# Reading the interface of a minibinder and a PfkB-family kinase

The target was a PfkB domain-containing carbohydrate kinase, or possibly one domain of it, from a Planctomycetota bacterium.

Target sequence: MQPIVGFGEILWDMLPSGKQAGGAPFNFTFHSYQLGWPAIMVSRVGNDALGKELAKKCQELGLNPEFLQEDLIHPTGTVAVQLDPLGQAEYEIKADVAWDHLEWNDSLKNLAGNCAAVCFGTLCQRHSVTRNTLKKFLEYCPKNAIKVFDINLRQNFYSREILEESLYKASWVKVNEQELETLTDLL

Its site combined a helical face running from A24 to L35, a largely hydrophobic patch including I4, W37, A117, I146 and V148, and a strand running from W172 to N176.

Starting binder, 65 residues: MTEEERERMEELRERYEELVEEVRAEPDPTPRKVEYVLGTLLVALFIIARAAGLVEDGPRIFVDR

Co-folded model of the target and the binder:
């Protein structure tokens, strides 16, 4: 069975109740696995405690962490949750983290050529390194592989150019009502 | 569709429905988080059905609230 791939960010959501593993492509990967299909997360974590904990969490959930790259320079990605003066939650996605520097290599090329589907979004494309690796990954996907663009807009980590390119490459698109409104305003 | 394919589709549907119930039963989910997770599960369901050869295609656009 050809695997289903989630590509992009894996992170810790730093909630008041404790940190939770997250990221839209990671959630997609785990839910595909829960439905009984081989699923692989392609991402990158830092050489730090949070990165080791993410790899361990993947294994605890039954996911193979083989395609979690290790970054010796950049930290594992996090999302901080803070309250504004009105007591409402505000989220801050850490900039310049390991998932921004996903490296293209022969193992990713082989995975791309042998996948049933890949899910990707806008957030991982905020840095050119991962954006270029995603471009290559999608180029090596077989014609019949389903390329799912889960738009999943976060903060201001998107652009008209990223959206247009991603929509052009996608087979299937996942969007919510607010994101659809943003798309119609930008495009 | 063969009887074997119908059985596989029924098993897949049952797993999906179980996961939907688990998501809805979470003690403290917000409506937006629930809608996000259910949308993700639905996309995964159609991908798996397509990859398993149980359907020829799926919706090209998935819109959730």
């Amino acid at each position: 069975m050809q695997p289903i791939v989630g590509f992009g960010e894996i992170l810790w959501d730093m909630l008041p109740s404790g940190k939770q593993a997250g990221g839209a492509p990671f959630n997609f990967t785990f839910h595909s696995y829960q439905l009984g299909w081989p699923a692989i997360m392609v991402s990158r974590v830092g050489n730090d405690a949070l990165g080791k904990e993410l790899a361990k969490k993947c294994q605890e959930l039954g996911l193979n962490p083989e395609f979690l790259q290790e970054d010796l320079i950049h930290p594992t990605g996090t999302v901080a949750v803070q309250l504004d003066p009105l007591g409402q939650a505000e989220y801050e996605i850490k900039a310049d983290v390991a998932w921004d520097h996903l490296e293209w290599n022969d193992s990713l090329k082989n995975l791309a050529g042998n996948c049933a589907a890949v899910c990707f979004g806008t957030l991982c494309q905020r840095h050119s390194v991962t954006r270029n690796t995603l471009k290559k990954f999608l180029e090596y996907c077989p014609k019949n592989a389903i390329k799912v663009f889960d738009i999943n807009l976060r903060q201001n980590f998107y652009s008209r150019e990223i959206l247009e390119e991603s929509l052009y490459k996608a087979s299937w698109v996942k969007v919510n009502e607010q994101e659809l409104e943003t798309l119609t305003d930008l495009l | 569709m063969t009887e074997e394919e119908r059985e596989r589709m029924e098993e897949l549907r049952e797993r999906y429905e179980e996961l939907v119930e688990e998501v809805r039963a979470e003690p403290d989910p917000t409506p937006r988080k629930v809608e996000y997770v259910l949308g993700t599960l639905l996309v995964a369901l159609f991908i798996i059905a397509r990859a398993a050869g149980l359907v020829e295609d799926g919706p090209r656009i998935f819109v959730d609230r």

The binder laid its second helix across the helical face and the patch, while its first helix touched target Q34 and L35. Its C-terminal strand paired with the target's strand through backbone hydrogen bonds. All structures and effects here came from a prediction model, not from measurement, and real binding may differ.

Each mutant was built on, and compared with, the best design so far, called the incumbent. Replacements always refer to binder residues.

## 1. A51S

Binder A51, in the second helix, rested against target W37. With serine there, predicted binding was greatly reduced. The model could not place the mutant reliably, so there were no new contacts to read. A hydroxyl is costly to bury without a hydrogen-bond partner, and it probably suited this hydrophobic spot poorly.

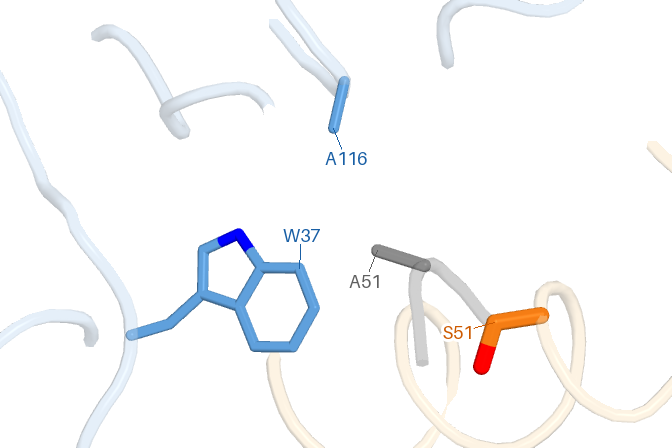
A51S is laid onto the earlier pose near target W37 and A116, with the old side chain gray, the new one orange and target residues blue. Only one of the repeated predictions is pictured each time, with dashes for its possible hydrogen bonds; the description keeps to bonds found in a majority of the models.

## 2. L41F

The second helix met target H31 through L41. The calculation strongly disfavored phenylalanine in its place. The ring kept H31 and reached target Q34, but binder L12 lost target L35 and binder I48 lost target S32. The bulkier side chain may have kept both helices from seating closely.

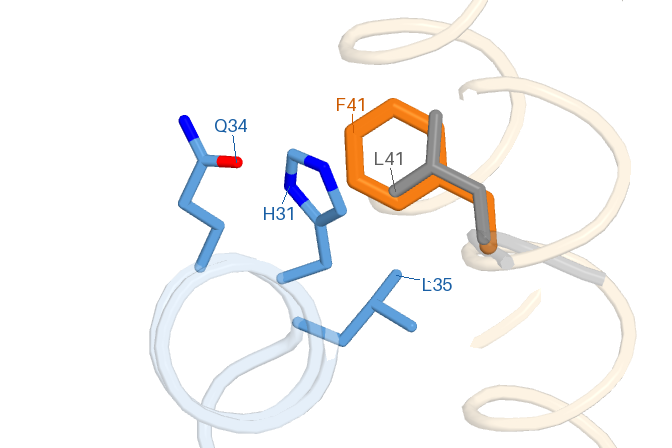
L41F is shown with target H31, Q34 and L35.

## 3. V63I

V63, in the binder's strand, only grazed target V175 and E177. Isoleucine was predicted to be neutral. It added a glancing contact with target L180, and binder R15 gained a hydrogen bond to the backbone of target Q34. Both side chains are β-branched and suit a strand, which may explain the tolerance. The starting design remained the incumbent.

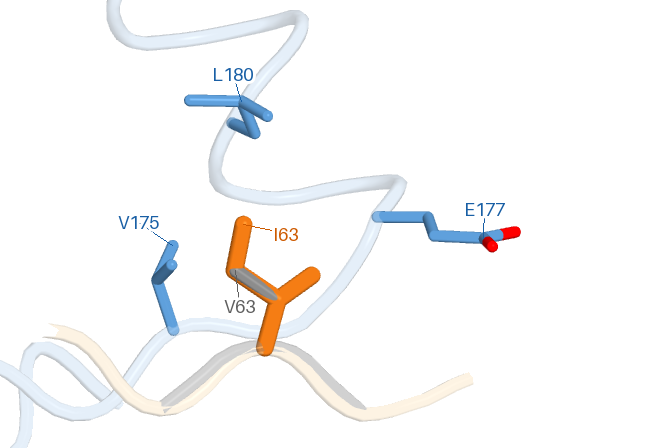
V63I is shown beside target V175, E177 and L180.

## 4. R65Y

The binder's last residue, R65, lay loosely against target N176, E177 and Q178. Predicted binding was reduced when it became tyrosine. The ring did settle against E177, but a positive charge beside that glutamate had been removed. Loose electrostatic attraction was perhaps worth more than the closer contact.

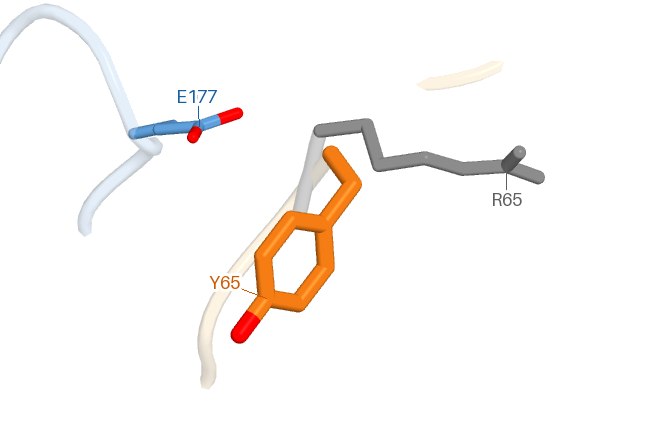
R65Y is shown next to target E177.

## 5. Y16N/L45M/P59V/R65E

All of these positions were peripheral. Y16 in the first helix and L45 in the second brushed target L35, the loop residue P59 brushed target W172, and R65 lay near target E177. The set was predicted to be highly deleterious.

N16 moved closer to L35, M45 still skimmed it, and V59 lay near target S171. Binder I47 lost target A117 and I146, and binder I48 lost target I4. E65 put a negative charge beside E177, a plausible source of repulsion that fitted mutant 4, although no single replacement could be blamed.

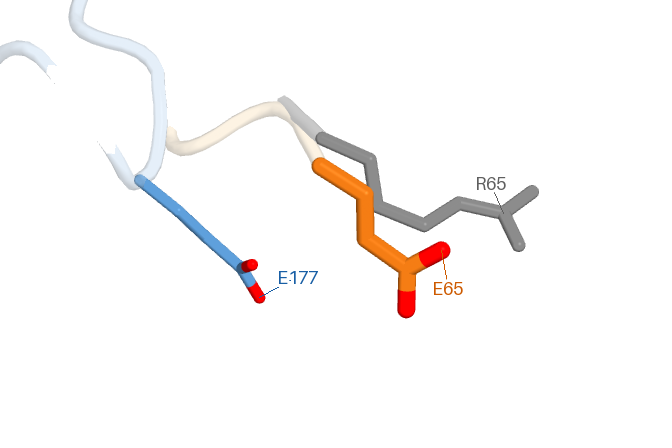
R65E is shown next to target E177.

## 6. Y16I/V37I/L45A/P59K

Binder Y16, L45 and P59 were replaced again, along with V37, which lightly touched target H31 from the second helix. This combination was strongly disfavored by the calculation.

I16, I37 and A45 kept the same faint contacts, and K59 leaned on target S171. New hydrogen bonds formed, including one from binder Y36 to target N27, but binder I48 lost target I4 and S32. Shrinking L45 or removing the rigid proline might have unsettled the binder itself, though the contacts did not identify a cause.

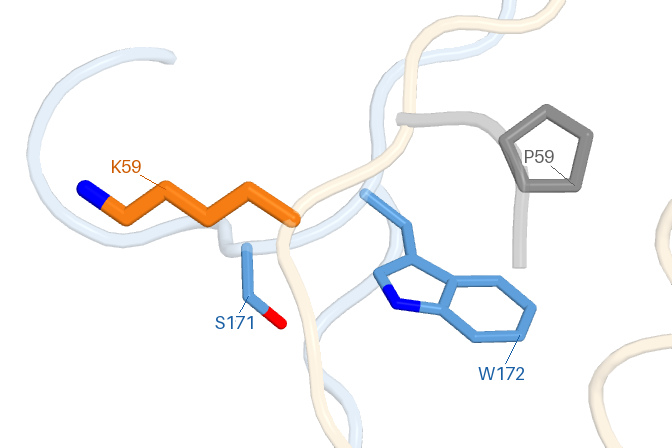
P59K is shown near target S171 and W172, with the old binder laid onto the new pose.

## 7. L12M/R15F/L19P/I61F

Binder L12, R15 and L19 formed the first helix's contact with target L35. R15 also hydrogen-bonded to that residue's backbone, and L19 reached target Q34. In the binder's strand, I61 just touched target V173. Predicted binding fell sharply.

The pose shifted, and none of the new helix residues held a steady target contact. F61 pressed against V173, but binder I47 and I48 lost part of their hold. Proline disrupts helices and phenylalanine cannot replace arginine's side-chain hydrogen bond, so either could have contributed.

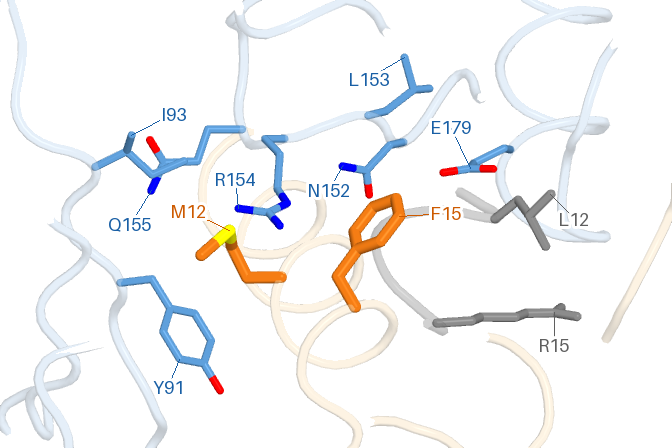
R15F and L12M are shown with target Y91, I93, N152 to Q155 and E179, with the old binder laid onto the new pose.

## 8. L45D/A51Y/P59F/F62I

Binder L45 and P59 made light contact with target L35 and W172, respectively, and A51 sat against target W37. F62 covered target W172 and K174 while its backbone paired with V173 and V175. The calculation heavily disfavored the mutant and yielded no trustworthy pose. A charge near a hydrophobic surface, a large ring at position 51 and the loss of the ring at 62 were all plausible, inseparable causes.

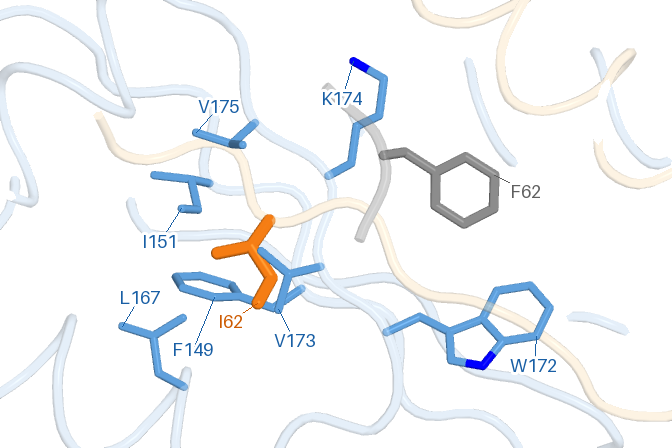
F62I is laid onto the earlier pose among target F149, I151, L167 and W172 to V175.

## 9. D57F

D57, in the loop before the binder's strand, made only marginal contact with target W172. Phenylalanine left predicted binding essentially unchanged, and it was not carried forward. The ring lay against W172, binder G58 and R60 gained backbone hydrogen bonds, and R60 also met W172. The contacts did not explain why these additions brought no advantage.

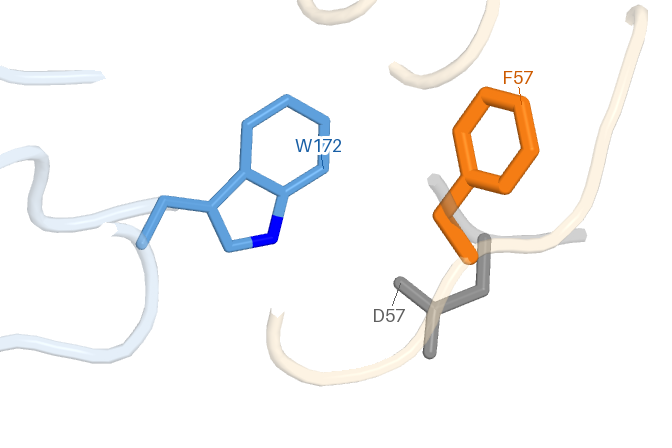
D57F is shown with target W172.

## 10. Y36N/L41Q/R60W/F62W

In the second helix, Y36 touched target A24 and L41 touched target H31. Binder R60 and F62 both paired with the target's strand, and the F62 ring lay on target W172 and K174. The replacements were predicted to be severely deleterious, and no dependable complex emerged. Polar side chains may have weakened the helix's hydrophobic face while the tryptophans crowded the strand.

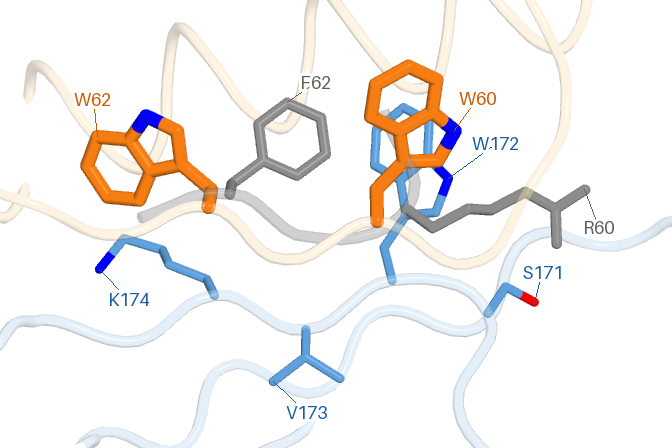
F62W and R60W are shown with target S171, W172, V173 and K174.

## 11. R8A/A51L/P59V/F62L

R8, in the first helix, had no lasting target contact. Binder A51 touched target W37, P59 grazed target W172, and F62 covered target W172 and K174. Predicted binding was reduced.

A8 stayed clear of the target and V59 still grazed W172. L51 reached target I4, W37, A116 and I146, but binder A44, I47 and A52 each lost contact with part of the site. L62 kept the backbone pairing without the ring's side-chain contacts. That loss, or crowding by L51, may have outweighed the gains.

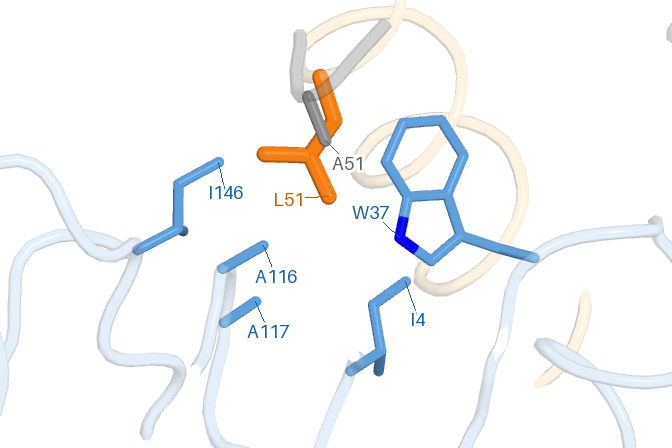
A51L is shown among target I4, W37, A116, A117 and I146.

## 12. R60L

Binder R60 made a backbone hydrogen bond with target V173. Leucine was disfavored by the calculation. It preserved that bond and added contact with target W172, while binder I47 lost target I146. The reason was unclear, although arginine may better suit a loop position likely to be partly exposed.

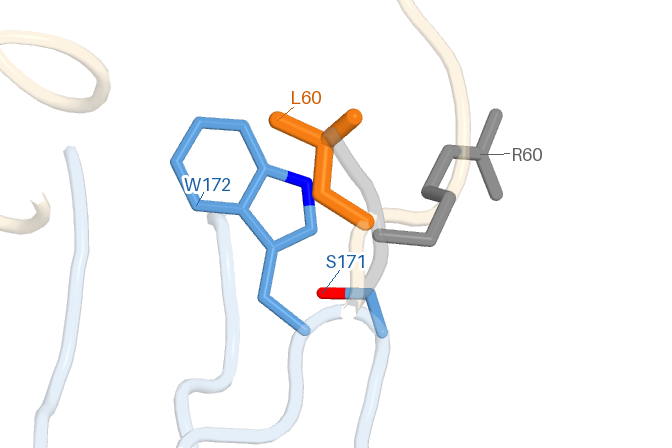
R60L is shown near target S171 and W172.

## 13. A44M

A44, in the middle of the second helix, faced target S32. Methionine was predicted to be neutral, so the incumbent stood. M44 extended to target I4 and F28, and binder V43 also gained F28, but binder I47 lost F28, A117 and I146. The longer side chain apparently redistributed the packing without improving it.

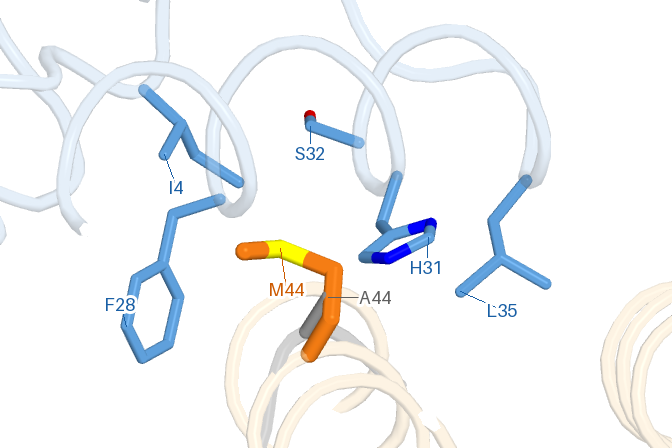
A44M is shown with target I4, F28, H31, S32 and L35.

## 14. V55I

V55 lay in the loop after the second helix and had no steady contact with the target. Predicted binding was improved by isoleucine, and this mutant became the incumbent. I55 made no steady contact either, so the interface offered no explanation. Better packing within the binder was one possibility.

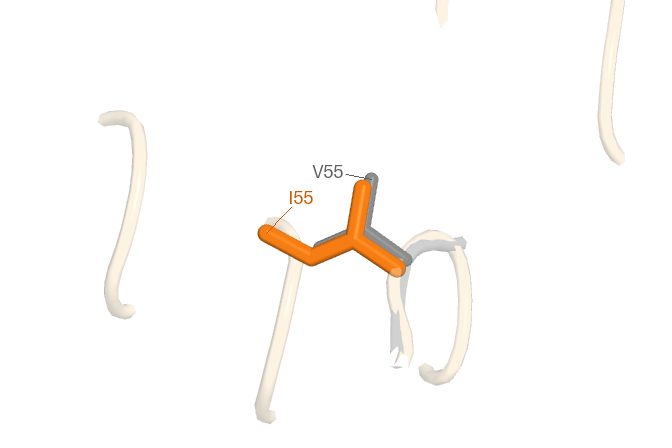
V55I is shown with no target residue close enough to draw.

## 15. V34R/A44M/I47L/A51V

These replacements, all in the second helix, were added to V55I. Binder V34 had no stable target contact, A44 faced target S32, and A51 faced target W37. I47 sat among target I4, F28, A117, I146, V148 and W172. The calculation favored the combination, making it the new incumbent.

R34 stayed off the target. M44 reached I4 and F28, L47 kept all of isoleucine's partners except F28, and V51 added target A116. Binder V43 gained F28 and R50 gained W172, while I48 lost I4 and F62 lost target K174. Since A44M alone had been neutral, leucine may have accommodated methionine better than isoleucine did, but no replacement could be credited individually.

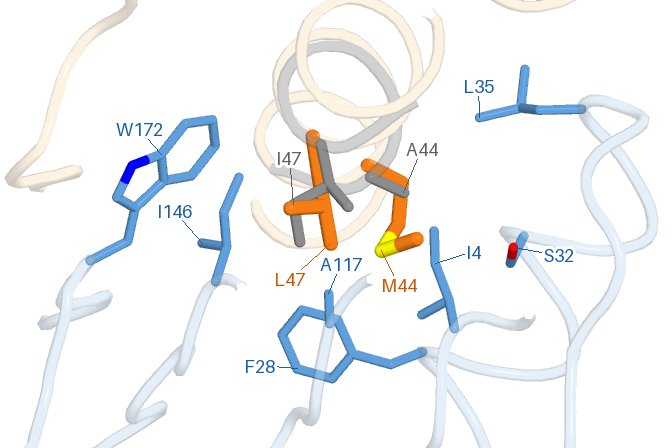
I47L and A44M are shown among target I4, F28, S32, L35, A117, I146 and W172.

## 16. V37T

Binder V37 lay at the fringe of target H31. Threonine made no appreciable difference to predicted binding and was not kept. It touched H31 just as lightly, although binder Y36 lost a hydrogen bond to target D150. Threonine's similar shape probably sufficed at this edge position.

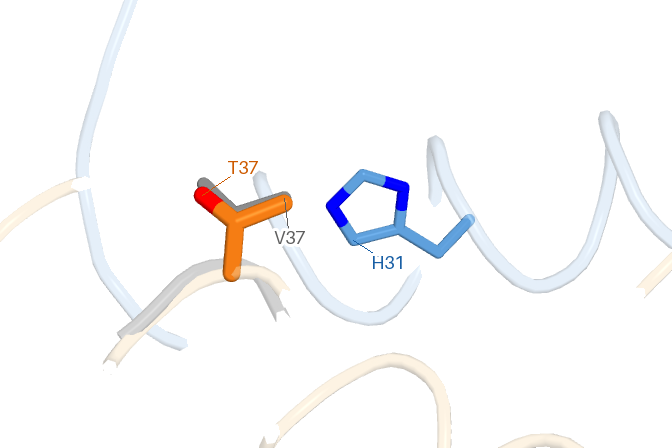
V37T is shown beside target H31.

## The final design and what the target wanted

The best design was mutant 15, carrying V34R/A44M/I47L/A51V/V55I. It was favored over the start, and its interface was predicted with confidence.

Final sequence: MTEEERERMEELRERYEELVEEVRAEPDPTPRKREYVLGTLLVMLFLIARVAGLIEDGPRIFVDR

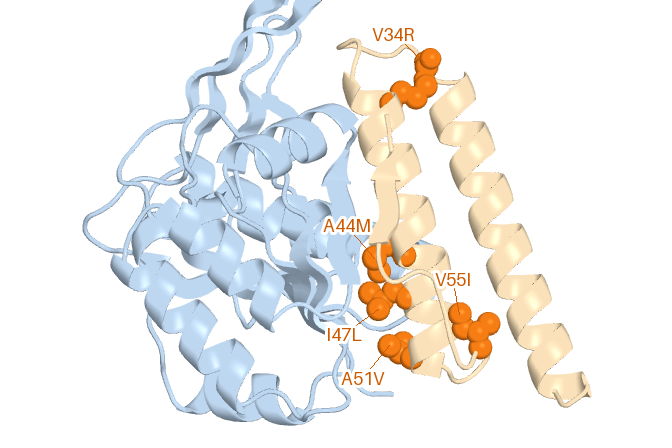
The final complex is shown with the target pale blue, the binder pale orange and the side chains that differ from the start as orange spheres.

The predictions favored a closely fitted hydrophobic face on the second helix. Binder M44, L47, I48 and V51 together covered the region around target I4, F28, W37 and I146. Position 51 did best with a small nonpolar side chain: serine was strongly disfavored, and leucine and tyrosine appeared only in disfavored combinations. Against target H31, leucine at 41 was much preferred to phenylalanine, and isoleucine was preferred to valine at 55, away from the interface.

The favored designs also kept an intact first helix against target L35 and backbone pairing through binder R60, F62 and D64. The F62 ring lay on target W172, and D64 formed a salt bridge with target K174. Arginine was preferred at 60 and at 65, near target E177, whereas positions 37, 57 and 63 tolerated the replacements tried alone.

Overall, the predictions argued against burying polar groups, forcing bulk into snug positions and, more tentatively, placing negative charge beside target E177. Added contacts alone did not ensure better predicted binding, and they often came at a neighbor's expense.